Designing a minibinder for an archaeal Brix domain-containing protein

This site poses a mixed chemical problem: a binder must satisfy the backbone hydrogen bonds of an exposed strand, cover the hydrophobic surface between that strand and a helix, and accommodate the charged residues around them. The target is a Brix domain-containing protein from a Candidatus Hydrothermarchaeota archaeon, possibly just one domain of it.

Target sequence: MIVTTSRKPSQRTRSFCKRFARYIGAEYITRGKLSMKEILDMNSRIIYVTEFKGNPGRITIFDKGKEVLKINIKGVSLEYDKRKGYNRNRR

Starting binder, 87 residues: MSKKEEFIKKPRDVKDAIKAIINFFLELVKDIKDLKENEKVLDLEFEFPDGSTAYVKGYAKDGKLKLNFEGEKASPEIAEELKKLAQ

Structure prediction before any mutation:
Amino acid sequence: MIVTTSRKPSQRTRSFCKRFARYIGAEYITRGKLSMKEILDMNSRIIYVTEFKGNPGRITIFDKGKEVLKINIKGVSLEYDKRKGYNRNRR
Amino acid sequence: MSKKEEFIKKPRDVKDAIKAIINFFLELVKDIKDLKENEKVLDLEFEFPDGSTAYVKGYAKDGKLKLNFEGEKASPEIAEELKKLAQ
Repeated sequence: MIVTTSRKPSQRTRSFCKRFARYIGAEYITRGKLSMKEILDMNSRIIYVTEFKGNPGRITIFDKGKEVLKINIKGVSLEYDKRKGYNRNRR
Repeated sequence: MSKKEEFIKKPRDVKDAIKAIINFFLELVKDIKDLKENEKVLDLEFEFPDGSTAYVKGYAKDGKLKLNFEGEKASPEIAEELKKLAQ
């Protein structure tokens, strides 16, 4: 099982994905220049994270190349955001 | 069984994936200090392959995170799993 991102992810998205991958025992893969076809061929289970305004916005789970679940992150308060006074809930 | 051992299980199906994601977000928010009463700290929307949706919202209540779930048409198995997590 692997976790990867959209292209050119923010540091917030990379950190989220690395922490999530460690939490579930998956491998984090740097997106780089890989195509979606190449990513979907790397493993039977892919956790794909896309951004909304520089934050993790959506988690899409593929199983054997097919989408089986989509999670829209409408809002999450993190300790970092609270310390900066940032508390943004959208979508 | 420890929370870490439970949380490192690989999701095998949609139910396991939902549980793992909710538990991960609970771990992210459980140590946040200075939560205001009724502050919304988590807002997730789940979209399933059959076109149905479910919602999980977390609020600060009495110094703890309380989960509410709302589903338009989640499967009975998924709805039950979400209810267990809201307790």

The binder's first strand pairs with the target's backbone between K70 and S77, while its second helix lays I21, F24, F25 and L28 against a patch that includes target F16, F20, I71 and I73. All structures and binding effects here are computed predictions, presumably reasonable guesses but not measurements. Each variant is built on the best design so far, called the template, and compared with it. Swaps always name binder residues.

1. Q: For binding to the target, is the K10→R, I32→V variant an upgrade or a downgrade?

A: Neither; a predicted sideways move, so the template stays. In a binder loop, I32 touches target S77 and K82, whereas the shorter valine reaches only K82. Loop position 10 has no lasting contact with either side chain.

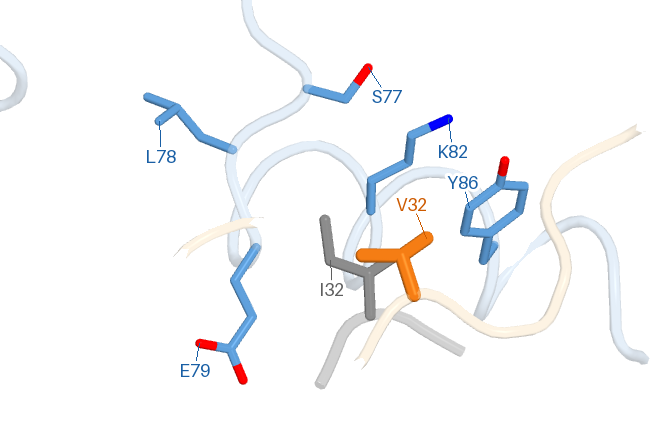
I32→V near target S77, E79 and K82, with the old side chain gray, the new one orange and target residues blue. These views use one predicted model apiece and draw its polar contacts as dashes; the discussion ignores those that don't recur across predictions.

2. Q: Hypothetically, would L28→M with E39→Q make this binder worse at binding the target or better?

A: Neither better nor worse, as modelled, and neither swap is kept. Methionine in the second helix retains leucine's contact with target F16 but loses R19. Neutral glutamine gives up the loop's salt bridge to target K82, suggesting that this bridge is dispensable.

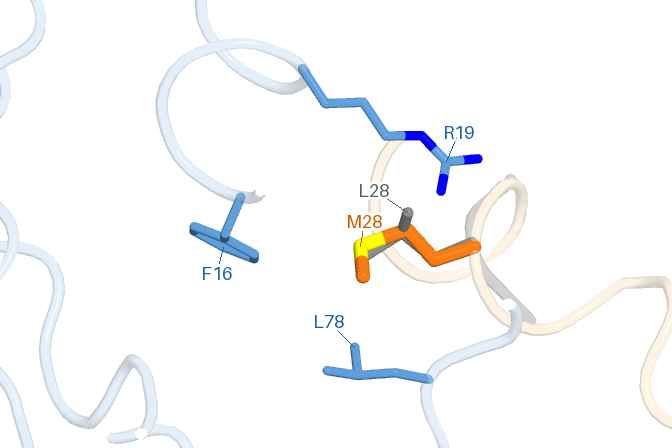
L28→M beside target F16, R19 and L78.

3. Q: Imagine a binder that differs from the template only by A17→F and F24→M. How would its affinity compare?

A: Predicted affinity is comparable, so the template stands. In the second helix, A17 only grazes target I61 and L69, while phenylalanine reaches target M1, R45, I47 and I61. Methionine at 24 keeps target F16 and F20 but loses R19 and Y23. Binder E27 and L44 also lose target Y23 and I71, respectively. Gains and losses may cancel.

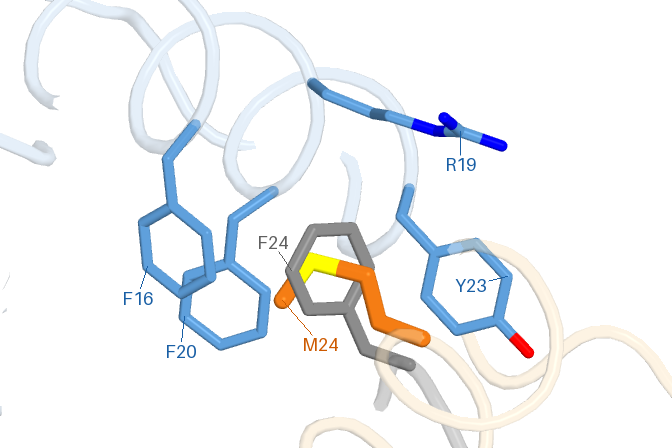
F24→M among target F16, R19, F20 and Y23.

4. Q: Is this binder improved by I8→A and E47→L?

A: It appears not; predicted binding is about the same, and the template stays. Leucine on the first strand loses glutamate's hydrogen bond to target N72 but preserves backbone pairing and packing with target K70. In the first helix, I8 has no regular partner, and alanine merely brushes target M1 and I24.

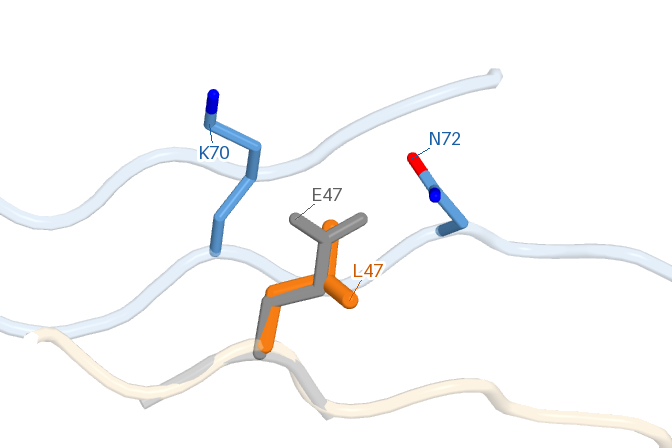
E47→L opposite target K70 and N72.

5. Q: Is the E39→F, L42→M variant an upgrade or a downgrade for binding?

A: A predicted downgrade, and it is discarded. Phenylalanine replaces the salt bridge to target K82 with simple packing. On the strand, L42 rests against target V76, whereas methionine only skims G75 and V76. Binder D31 also approaches the like-charged target E79. Since variant 2 loses the bridge harmlessly, looser packing, repulsion or the aromatic ring itself is a likelier cause.

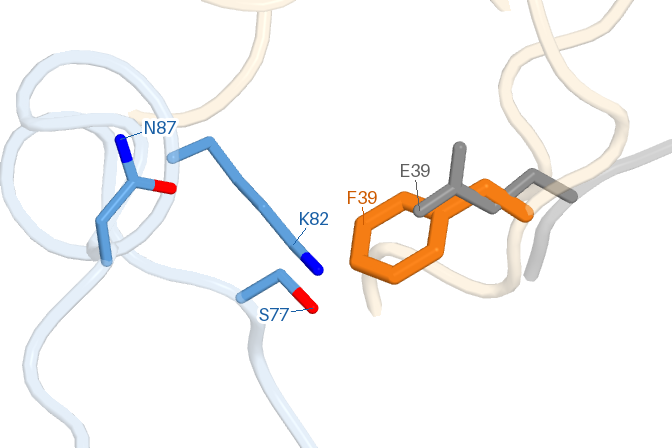
E39→F near target S77, K82 and N87.

6. Q: Would I32→M with L44→A make binding worse or better?

A: Worse, by prediction, so neither is kept. Methionine preserves the loop's contacts with target S77 and K82. Strand residue L44 sits against target I71 and I73, which alanine scarcely reaches. Lost hydrophobic packing is the plausible cause, though the swaps are not tested separately.

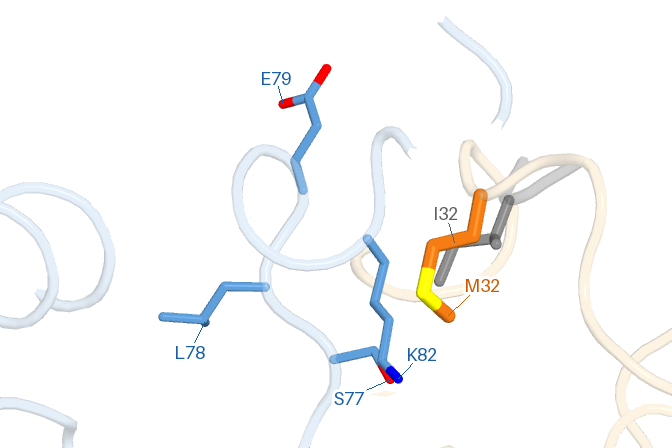
I32→M beside target S77, L78, E79 and K82.

7. Q: Imagine the template with only F25→H and E47→Y changed. How would its affinity compare?

A: Expected affinity is roughly unchanged, and the template stays. Histidine keeps phenylalanine's contacts with target F16 and I73 but loses V76. Tyrosine still pairs with target K70 and lies against N72 instead of hydrogen bonding to it. Hydrogen bonds from binder D43 to target G75 and binder E45 to target N72 also disappear. The contacts do not explain why this costs so little.

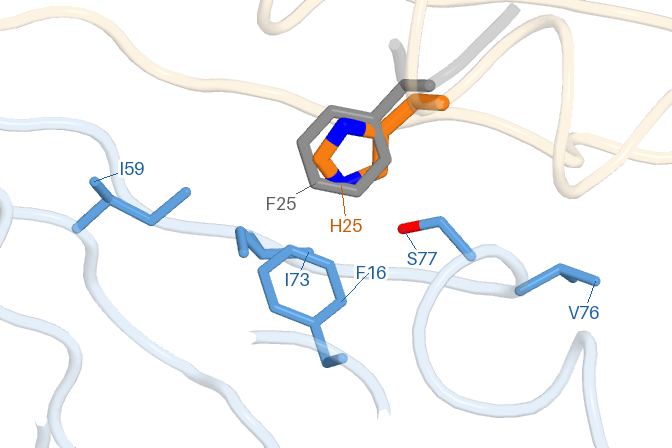
F25→H near target F16, I73 and V76.

8. Q: Is this binder improved by P11→E and L44→Y?

A: It appears not; predicted binding is far worse, and both are dropped. Position 11, in the second helix, has no stable contact before or after, and tyrosine touches target I71 and I73 as leucine does. The contacts alone give no explanation. A bulky ring with a polar hydroxyl may fit this hydrophobic spot poorly, or replacing proline may alter the helix.

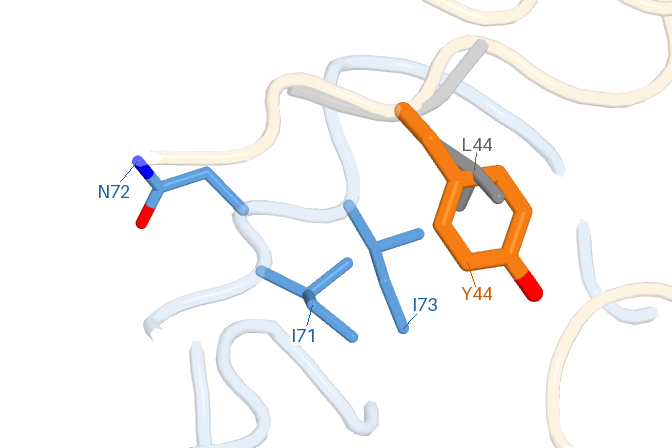
L44→Y against target I71, N72 and I73.

9. Q: For binding to the target, is the A17→D, L28→E variant an upgrade or a downgrade?

A: A predicted upgrade, and it becomes the template. Where alanine hardly meets the target, aspartate forms a salt bridge with target R45 and contacts I61. Glutamate gives up leucine's contact with target F16 but stays against R19 and adds a salt bridge to it. Matching these arginines with acids probably helps, though neither swap can take sole credit.

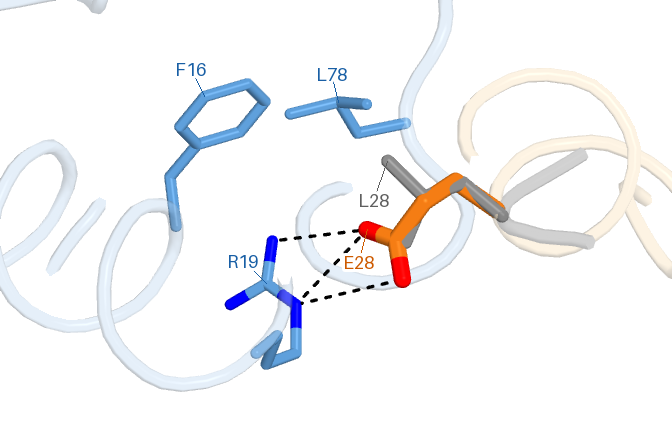
L28→E beside target F16, R19 and L78.

10. Q: Hypothetically, would I18→L with E47→K make binding worse or better?

A: Neither, as modelled, so the template holds. Either side chain at helix position 18 just brushes target L69. Lysine keeps the backbone bond to target K70 but loses the packing there and the hydrogen bond to N72, while binder F25 gains target I59. Tolerance of a charge reversal suggests that position 47 contributes mainly backbone.

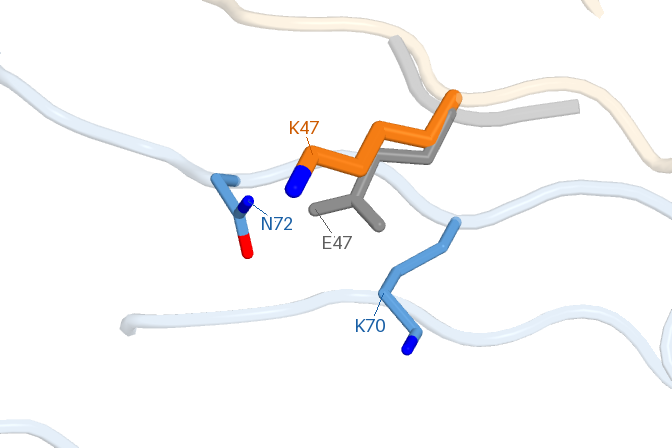
E47→K opposite target K70 and N72.

11. Q: Imagine a version differing only by A20→L and F25→W. How would its affinity compare?

A: Computed affinity is comparable, and neither helix swap is kept. Leucine firms up alanine's faint contact with target I24. Tryptophan keeps target F16 and I73 and exchanges V76 for Y80. The binder shifts, and its V41 and D43 lose backbone bonds to target S77 and G75, so added packing may be offset by poorer strand pairing.

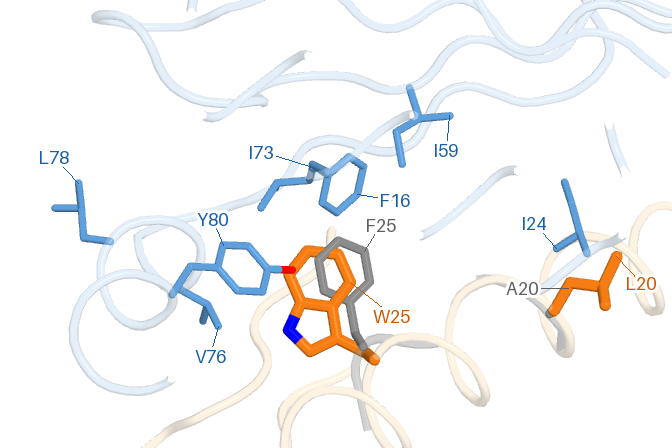
F25→W and A20→L among target F16, I24, I73, V76 and Y80.

12. Q: Is this binder improved by K9→Q and E45→K?

A: It appears not; predicted binding hardly changes, and the template stays. Lysine on the strand loses glutamate's salt bridge to target K74 and side-chain hydrogen bond to N72. It still touches K74 and pairs with the N72 backbone, which may be enough. Position 9, in the first helix, makes no consistent contact either way.

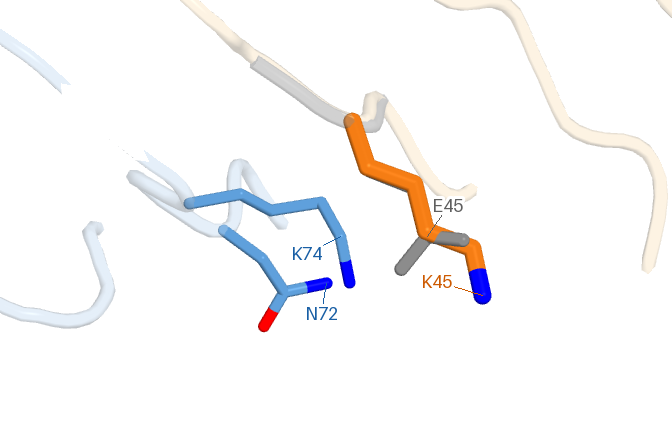
E45→K opposite target N72 and K74.

13. Q: Is the D13→R, V29→I variant an upgrade or a downgrade for binding?

A: A predicted upgrade, and both second-helix swaps enter the template. D13 has no regular partner, whereas arginine lies against target R45 despite their like charges. Isoleucine, like valine, skims target V76 and S77, and now L78 too. Binder E39 gains a salt bridge to target R88. The swaps' own contacts explain little, so the benefit may be indirect.

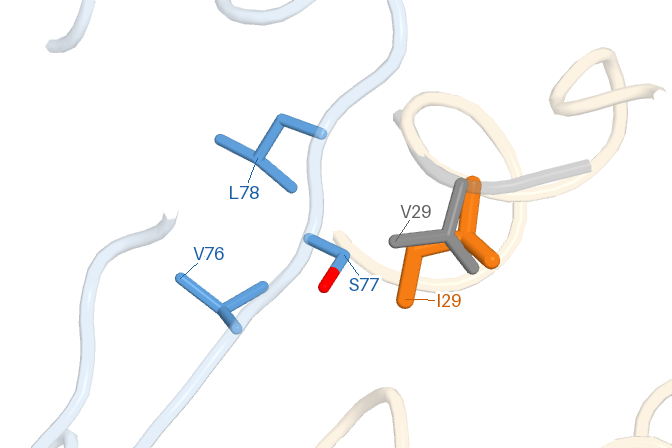
V29→I near target V76, S77 and L78.

14. Q: Would K3→L with D17→A make binding worse or better?

A: Worse, by prediction, so both are dropped. Leucine in the first helix loses lysine's contact with target K66. Alanine forfeits the salt bridge to target R45 and only grazes I61 and L69. Binder E28 and E39 lose their bonds to target E79 and R88, although binder I32 gains target K82. Together with variant 9, this suggests that the acid at 17 matters, without isolating it.

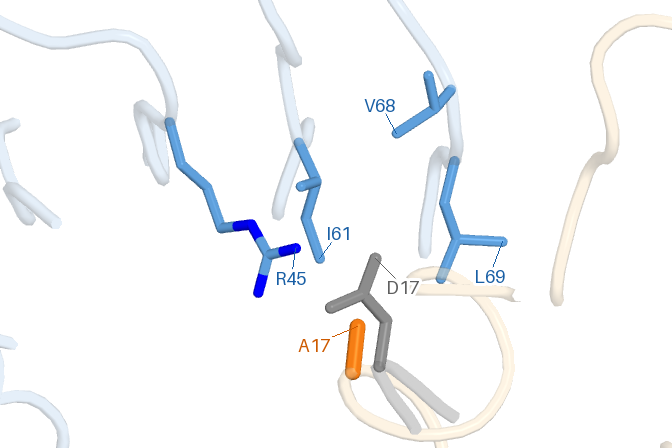
D17→A near target R45, I61 and L69.

15. Q: Imagine the template with only E27→D and E47→L changed. How would its affinity compare?

A: Predicted affinity is roughly unchanged, so the template stands. The shorter acid in the helix stays against target Y23 and adds a hydrogen bond to it. Binder N23 also bonds to that tyrosine, and binder I29 settles against target L78. Leucine again keeps target K70 and loses N72. The added contacts bring no evident net gain.

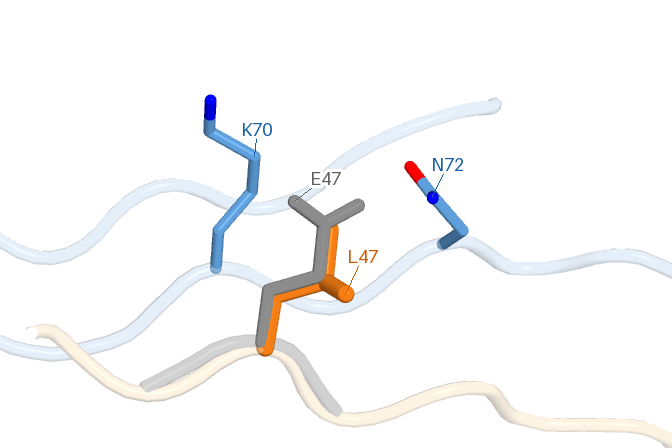
E47→L beside target K70 and N72.

16. Q: Is this binder improved by E47→L and L65→V?

A: It appears not; modelled binding is much the same, and neither is kept. Leucine at 47 again preserves the target K70 contacts without the N72 hydrogen bond. Position 65, on the third strand, has no lasting target contact in either form. Binder F25 loses target L78, and binder E28 its backbone bond to target E79, apparently at little cost.

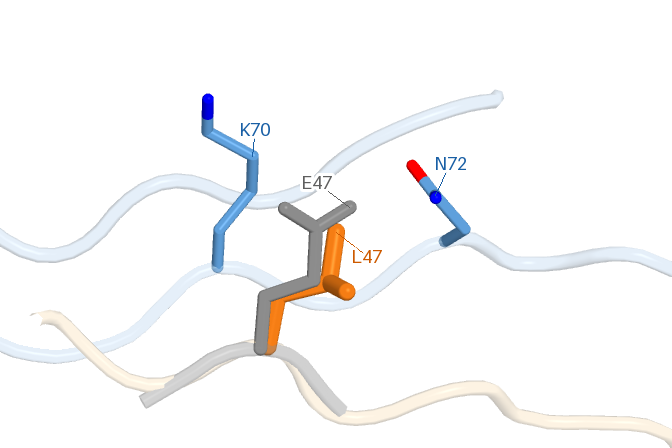
E47→L facing target K70 and N72.

17. Q: For binding to the target, is the I18→V, I32→V variant an upgrade or a downgrade?

A: Neither; a predicted sideways move that leaves the template in place. Valine at 18 meets target L69 more fully than isoleucine, while valine at 32 loses target S77 and E79. Binder R12 replaces R13 against target R45, suggesting that this arginine pairing is not specific.

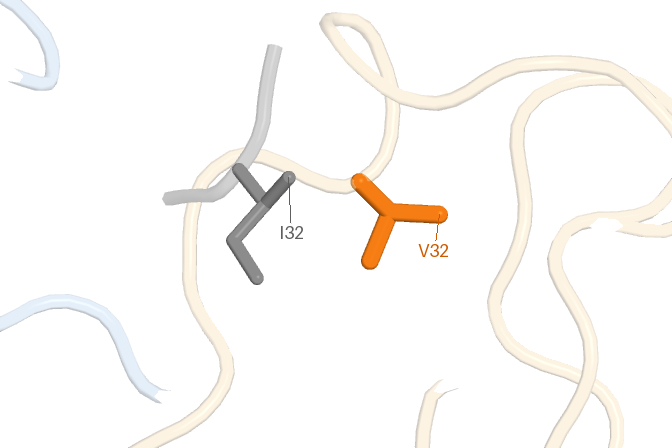
I32→V, with the old binder laid onto the new pose and no target residue near enough to draw.

The best design is variant 13, which carries D13→R, A17→D, L28→E and V29→I. It is predicted to bind better than the start, and its interface is modelled with confidence.

Final sequence: MSKKEEFIKKPRRVKDDIKAIINFFLEEIKDIKDLKENEKVLDLEFEFPDGSTAYVKGYAKDGKLKLNFEGEKASPEIAEELKKLAQ

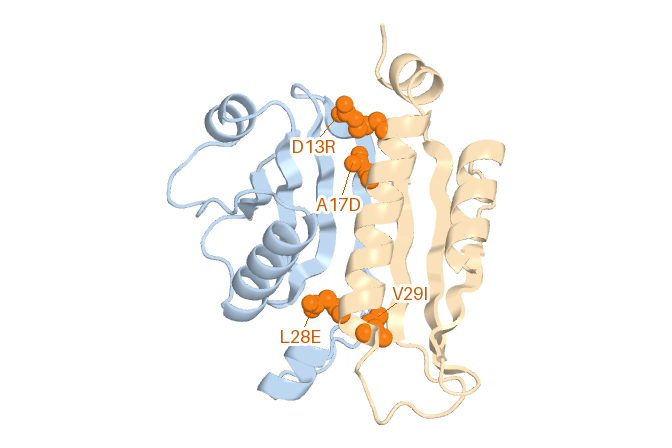
The final complex, with the target pale blue, the binder pale orange and side chains that differ from the start as orange spheres.

The predictions favor a binder that pairs its backbone at V41, D43, E45 and E47 with the target's strand and covers the neighboring hydrophobic surface with I21, F24, F25, L42, L44, F46 and F48. Leucine looks safest at 42 and 44. Positions 24 and 25 tolerate the sizeable replacements tried, and 45 and 47 accept even reversed charge. Binder I21, F46 and F48 are never varied, so their role is inferred from contacts alone.

Around that core, the predictions favor acids at binder 17 and 28, facing target R45 and R19, and, for less clear reasons, arginine at 13 together with isoleucine at 29. They argue against alanine or especially tyrosine at 44, phenylalanine at 39 with methionine at 42, and losing D17 along with K3. Because every variant carries paired swaps, each single-position preference remains an inference.